# Mutating a minibinder against a Glomeromycetes Uvr/rep helicase

This site on a Glomeromycetes Uvr/rep helicase posed a mixed chemical problem: its largely helical surface placed hydrophobic side chains beside charged and amide groups. A binder had to cover the former without leaving the latter buried and unpaired.

Target sequence: MSSDLEVLITELEAKITDEKARFEVLITKLDQDRAEIEARILKIEQDQDRAEIEARILKLEQDQAEREAKKNRKFQTRCIQIAKEILNEEPIIEYRPPFLNGLELDAFFQKYRIALEVQGAQHRLHSTSWYKDVKKLEDIVNRDRKKRCICQDNGISLLEVWYDEKPEIVIPERIRKIKEFICLASKSFNQ

Starting minibinder: MELEIYLLEEKEENEKLAEKLAEAVAELVEEHPNGEKVKELGIGIGKKNSFMMILLKNGSRFYPPSVPLEKVNPEKLKKYAKIMLEIL

Folding the sequences together gives this model.
Amino acid sequence: MSSDLEVLITELEAKITDEKARFEVLITKLDQDRAEIEARILKIEQDQDRAEIEARILKLEQDQAEREAKKNRKFQTRCIQIAKEILNEEPIIEYRPPFLNGLELDAFFQKYRIALEVQGAQHRLHSTSWYKDVKKLEDIVNRDRKKRCICQDNGISLLEVWYDEKPEIVIPERIRKIKEFICLASKSFNQ
Amino acid sequence: MELEIYLLEEKEENEKLAEKLAEAVAELVEEHPNGEKVKELGIGIGKKNSFMMILLKNGSRFYPPSVPLEKVNPEKLKKYAKIMLEIL
């Protein structure tokens, strides 16, 4: 009797121990799965925060670029208007003749053969975050040099106006000098 | 004063012509009273014309009328450079 009861108790204790071991394995696996899921959630959240910050930076950069573009167009329009009044001539806006090989002049006054070019800050800047690509800056400088040379090879006087100049002062002065050169050169040529 | 040569077509004959013209114009600039204002002198040979650029120390640039290649010589460019220097 006592021996039979001891055997039964021992057998039941072994089953309880085995069930506890199986539950501990299951609990350990669930803890591992939870930790893995939590790590994946954290990673997803960090990636979303980075993307949101990058999108906000891009938006701010686009807004600044739009404001600068509007300012530059207003400045260019003012320069063209001043030159129009002095020369008494309607220019060709955004002139793209075949001899410029796809390059463009901001305005061209055909009678006097004067080309107006408004030079923005991007033509001088090379160390700002806006111009991180040195190759892009060099390409801009080479295009400007080539444009000037092609204009002169075609008998076009180039009137450059820089973004930091006062157009009401420099345009009349530079046009007067161009007209004076043309007059004196014509006299020298006829002699 | 700095001297630059610009060739739209890189040929030996164009380079020699540009050097000859540049030498003559540079001599004029060095002799002229307003030559002290000149930072850089550029001489260019294109497909049709010779041309020059004068950069002043104050940052201003001036581009005198170009001269057809068949008519250009040192004396003609010196006359144009003299006109530019007097008008500055």

No binder here was made or assayed; all structures and outcomes were computed. Each mutant was built on the current lead, initially the starting design. Residues belong to the binder unless marked as the target's.

## E4R and F51W

With E4R and F51W included, the binder was predicted to fall far behind the current lead. No reliable pose emerged. Strand residue E4 had lacked steady target contacts, whereas F51 had rested against target C149 and Q152, where a larger indole may not have fitted.

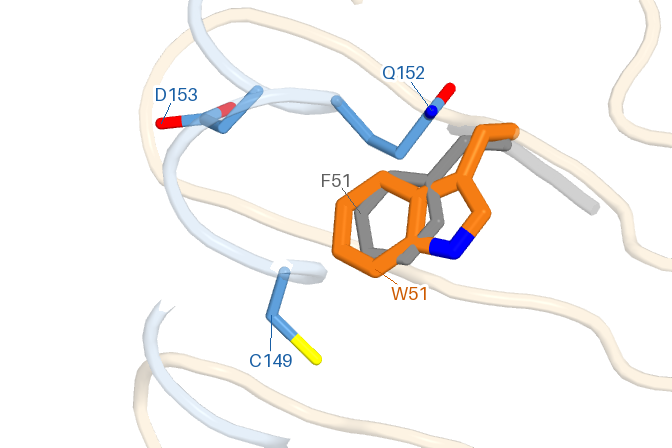
F51W beside target C149, Q152 and D153, with the old side chain gray, the new one orange and target residues blue. Only one of the repeated predictions is pictured each time, with dashes for its possible hydrogen bonds; only those that persist from model to model count as bonds in the text.

## E4R and L77M

Set against the current lead, the E4R/L77M mutant was predicted to bind tighter, and both mutations were carried forward. Neither position, in the first strand and third helix respectively, touched the target steadily before or after. P64 gained a backbone hydrogen bond to target Q152 while Y63 and M84 lost some packing, leaving the improvement unexplained. Tolerance of E4R here pointed to F51W as the earlier problem.

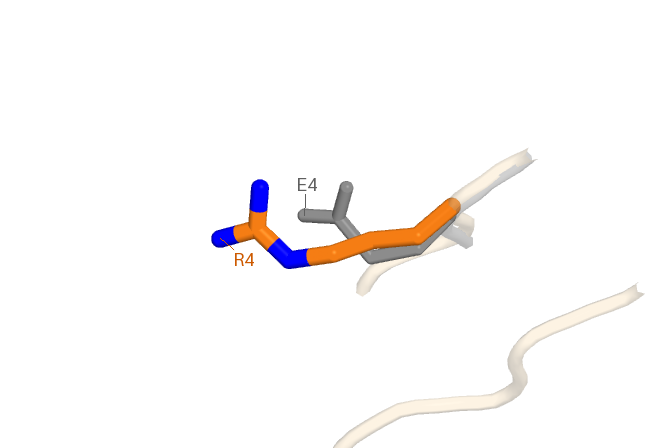
E4R, with no target residue near enough to draw.

## M52H and P65W

The pair M52H and P65W stood far below the current lead in predicted binding. The complex could not be modelled confidently. Strand residue M52 had only grazed target Q152, while P65 had lain against target F181. Replacing a rigid proline with a bulky tryptophan may have distorted its loop, though neither mutation was isolated.

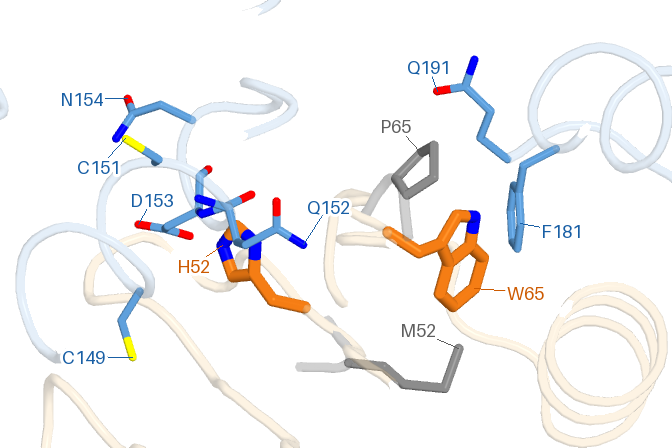
M52H and P65W overlaid on the earlier pose, near target Q152, D153 and F181.

## Y6F, L8D and F62Q

Carrying Y6F, L8D and F62Q, the binder was expected to trail the current lead badly. Its placement became uncertain. Previously Y6 had contacted target R145 and C149, L8 target C149, I150 and D153, and F62 target K177 and F181. The polar replacements plausibly cost hydrophobic packing, and D8 risked repelling target D153.

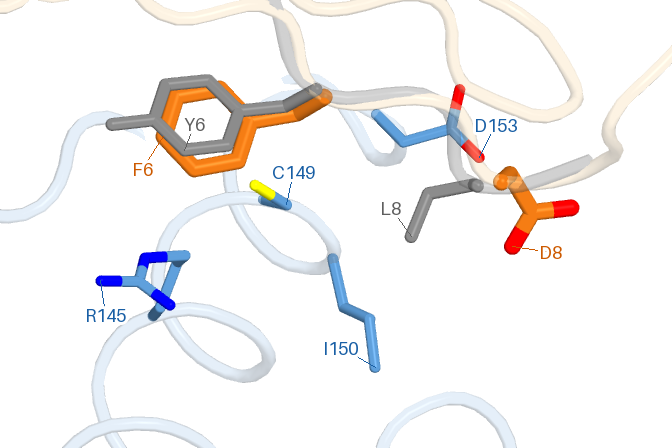
Y6F and L8D overlaid on the earlier pose, near target R145, C149, I150 and D153.

## Y6F, K47L and M52R

Compared with the current lead, the Y6F/K47L/M52R mutant was predicted to bind far more weakly. No dependable pose remained to explain why. Y6 lost its hydroxyl, and an arginine replaced M52 near target Q152. Loop residue K47 had bonded to target D153 through its backbone, which leucine could in principle also have done.

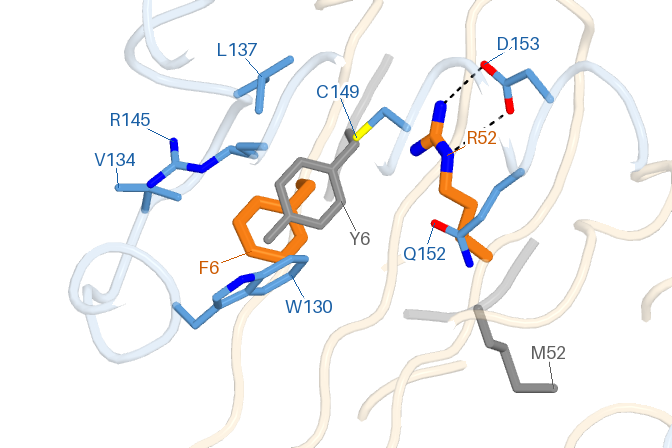
Y6F and M52R with target residues including R145, C149 and Q152.

## P68Q, K79D and M84I

The set P68Q, K79D and M84I underperformed the current lead in the predictions. Loop position 68 stayed out of contact. On the third helix, D79 newly reached target F189, and I84 pressed against target F181, which methionine had only brushed. F62 lost that same ring, however, and a carboxylate probably made a poor neighbour for target F189.

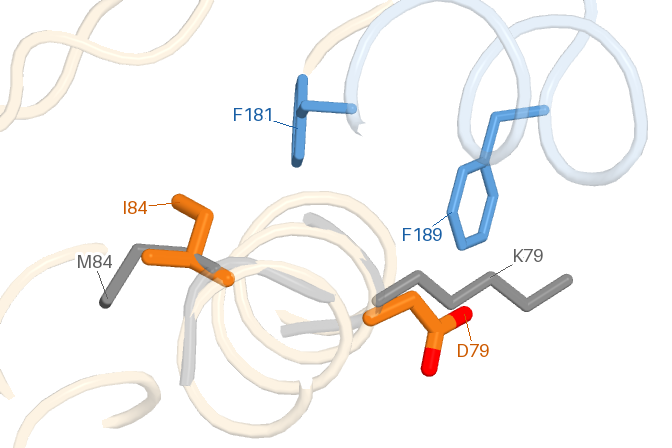
K79D and M84I with target F181 and F189.

## E2R, Y63F and I87L

With E2R, Y63F and I87L in place, the binder was predicted to outbind the current lead, and all three were kept. Position 2 made no steady contact either way. Loop residue 63 gave up hydrogen bonds to target R148 and E160, but kept its packing against target R148, L158 and E160 and added target Q152. Such bonds may barely repay the cost of stripping water from a hydroxyl. Helical L87 still touched target E180 and F181, and traded packing on target K177 for a backbone hydrogen bond. No single mutation could be credited.

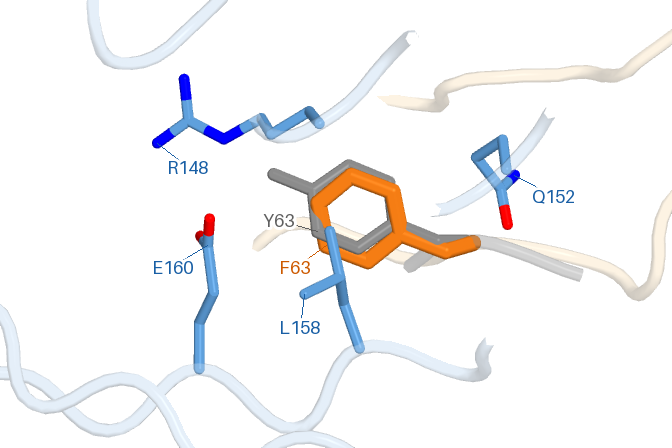
Y63F among target R148, Q152, L158 and E160.

## S60F, K76A and L88F

Against the current lead, the S60F/K76A/L88F mutant was computed to bind more weakly. Strand residue S60 had skimmed target R174, whereas F60 covered target R174 and K177. A76 retained target F189, but F88 lost a marginal contact with target K177. N49 also lost its hydrogen bond to the backbone of target Q152, perhaps offsetting the added packing.

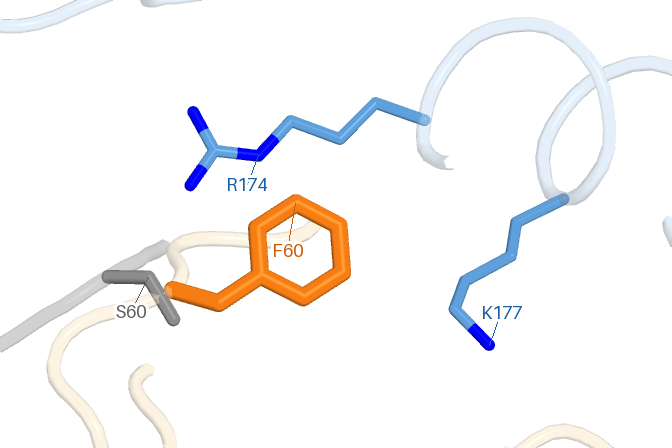
S60F beside target R174 and K177.

## K47E, P64A and K76Q

Together, K47E, P64A and K76Q ranked below the current lead in predicted binding. A64 still met target F181, and Q76 target F189. E47 kept the backbone bond to target D153 but brought a negative charge close to it, a likely source of repulsion. Elsewhere, M53 lost its packing against target R148 and C149.

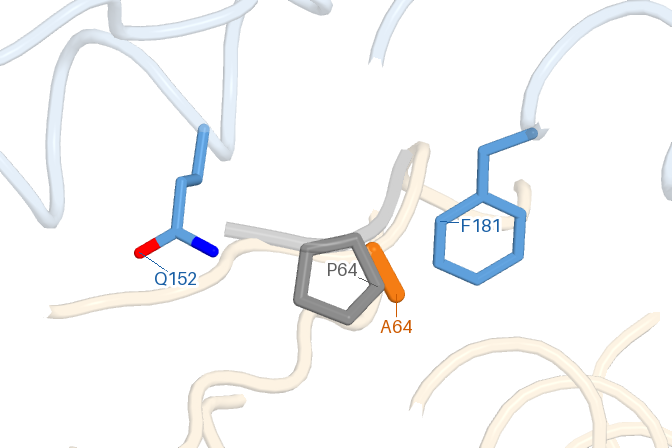
P64A with target Q152 and F181.

## Y80F and I83T

Once Y80F and I83T were included, the binder was predicted to do far worse than the current lead. It found no convincing pose. Both helix residues had covered target F181 and A185, with Y80 also reaching target F189 and I83 target L184. Small, polar threonine probably suited this patch poorly, although the missing tyrosine hydroxyl could also have mattered.

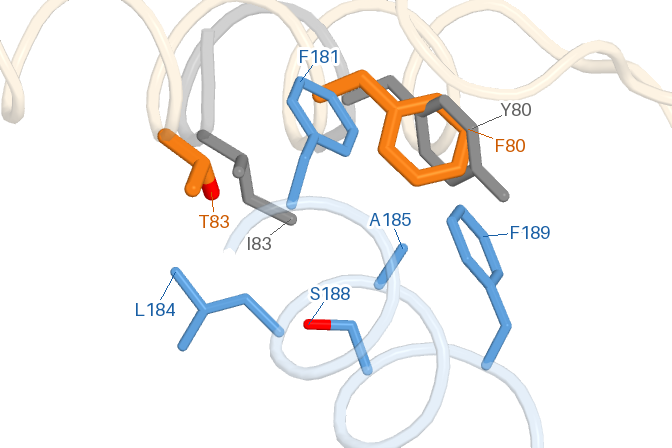
Y80F and I83T overlaid on the earlier pose, near target F181, L184, A185 and F189.

## K47F, R61V and K76R

Relative to the current lead, the K47F/R61V/K76R mutant had much weaker predicted binding. F47 preserved the backbone bond to target D153, and R76 stayed on target F189. In the fourth strand, V61 removed a like-charge pairing with target R148 but also the packing against it. F62 left target F181 and L87 lost its bond to target K177, so these losses may have outweighed any electrostatic relief.

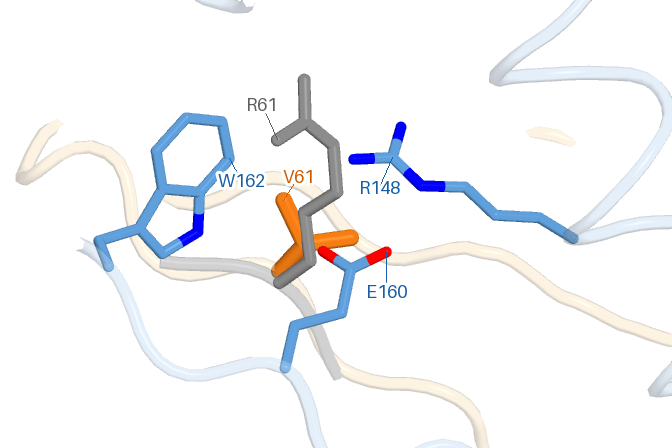
R61V with target R148, E160 and W162.

## Y80R and L87V

The pair Y80R and L87V fell far short of the current lead in the calculations. The binder shifted, and neither new side chain held a steady contact. Y80 and L87 had together spanned the target helix from K177 to F189, so changing both may have loosened that anchorage.

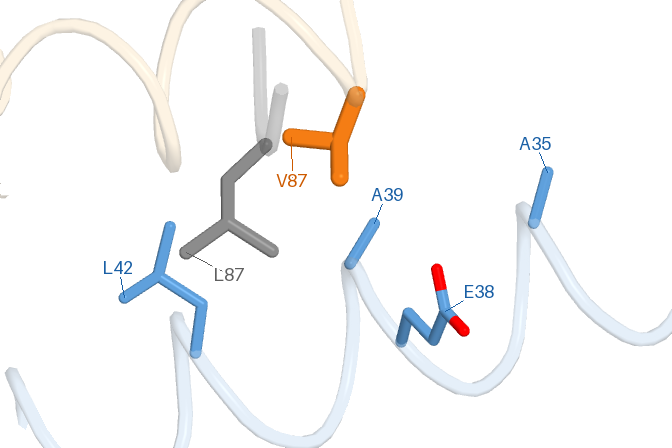
L87V, with the old binder overlaid on the new pose, near target A35, E38, A39 and L42.

## M53Q, F63R and P64L

With M53Q, F63R and P64L present, the binder was expected to lag far behind the current lead. No trustworthy complex resulted. Strand residue M53 had leaned on target R148 and C149, and P64 on target F181. Arginine replaced the ring nestled among target R148, Q152, L158 and E160, so lost nonpolar packing and a looser loop were both plausible causes.

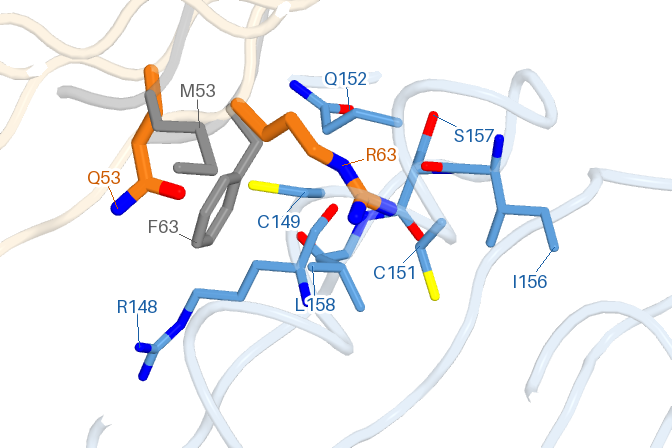
F63R and M53Q overlaid on the earlier pose, near target R148, C149, Q152 and L158.

## K48S, R61A and Y80N

Beside the current lead, the K48S/R61A/Y80N mutant was modelled as a far weaker binder. S48 kept the backbone bond to target D153 but lost lysine's bond to target N154. A61 no longer reached target R148, and N80 touched target F181 but not A185 or F189. The pose shifted, possibly because the shorter side chains gave less support.

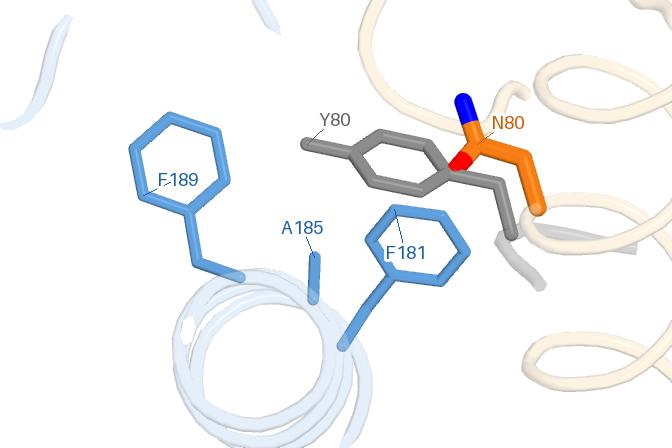
Y80N with target F181, A185 and F189.

## K39L and Y80R

The pair K39L and Y80R roughly matched the current lead in predicted binding and was not adopted. Strand position 39 stayed off the interface. R80 lost target A185 and F189 but retained target F181, perhaps through its long aliphatic stem. Tyrosine therefore seemed replaceable here, and the Y80R/L87V result more likely reflected L87V or the combination.

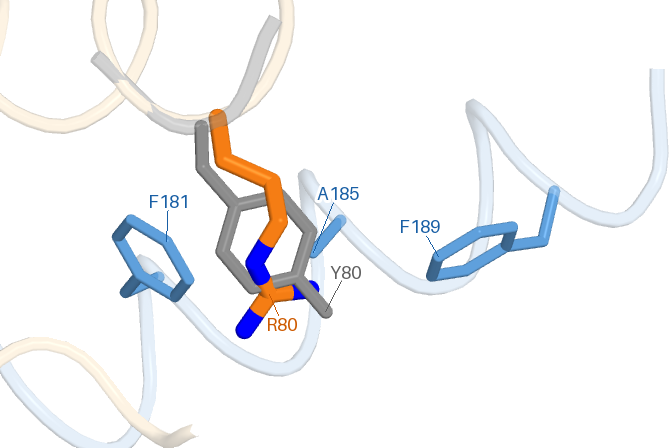
Y80R with target F181, A185 and F189.

## F63Y, P68E and L87V

Given F63Y, P68E and L87V, the binder was predicted to underperform the current lead. Position 68 again made no steady contact. Y63 regained hydrogen bonds to target R148 and E160, while V87 kept target E180 and F181 but lost the backbone bond to target K177. This fitted a preference for F63, L87 or both, although removing P68 may have contributed.

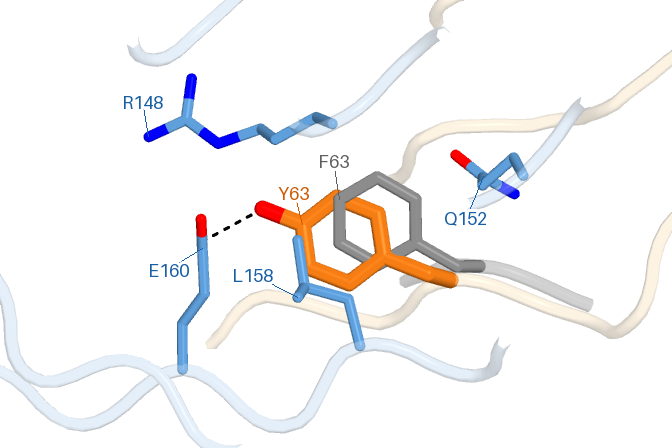
F63Y among target R148, Q152, L158 and E160.

## S60E, P64Q and M84I

Versus the current lead, the S60E/P64Q/M84I mutant was predicted to bind much less tightly. Position 60 still only skimmed target R174, positions 64 and 84 retained target F181, and Q64 added a backbone bond to target Q152. Yet the pose moved: N49 and M52 lost bonds to target Q152, and L87 to target K177. Losing proline's rigidity may have disturbed the alignment.

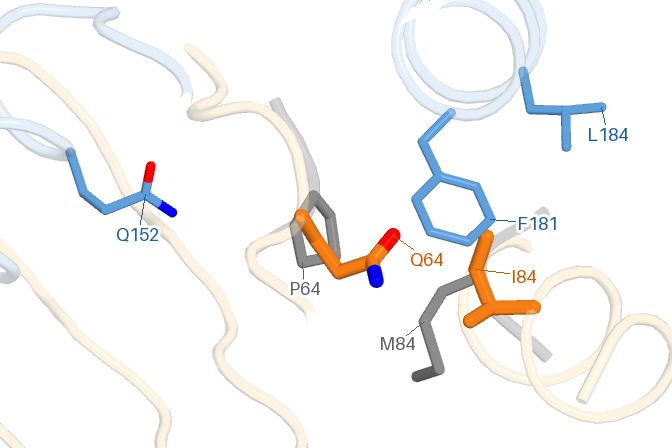
P64Q and M84I with target Q152, F181 and L184.

## The resulting design and the target's preferences

The best design carried E2R, E4R, Y63F, L77M and I87L. It was predicted to bind far better than the start, with a confidently modelled interface.

Final sequence: MRLRIYLLEEKEENEKLAEKLAEAVAELVEEHPNGEKVKELGIGIGKKNSFMMILLKNGSRFFPPSVPLEKVNPEKMKKYAKIMLELL

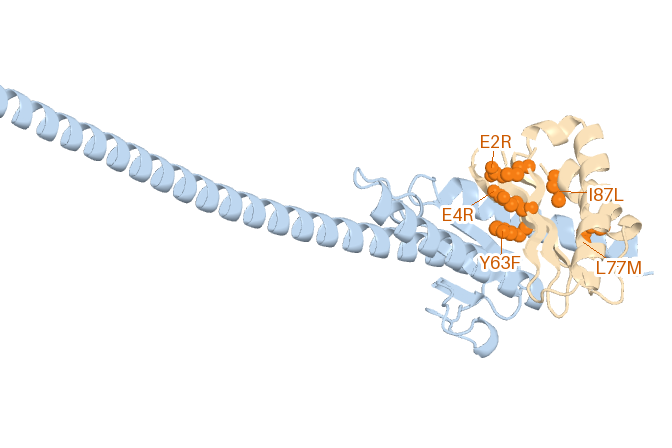
The whole final complex, with the target pale blue, the binder pale orange and the side chains changed from the start as orange spheres.

The predictions favored a hydrogen-bonded anchor flanked by hydrophobic packing. K47, K48, N49, M52 and S66 bonded to target Q152, D153 and N154, largely through backbone atoms, so local shape appeared important. Around them, the aromatic or aliphatic Y6, L8, F51 and M53 covered target C149, and the plain ring of F63 lay among target R148, Q152, L158 and E160. Target F181 was the hydrophobic centre, enclosed by F62, P64, P65, Y80, I83, M84 and L87. The favored designs kept both loop prolines, isoleucine at 83, leucine at 87 and a large side chain at 80.

The predictions argued against acids near target D153, tryptophan at 51 or 65, polar replacements for the hydrophobic contacts, and short side chains at 61, 80 or 87. These remained inferences, since every mutant combined mutations. Extra hydrogen bonds or packing did not by themselves improve predicted binding, particularly when existing anchors slipped.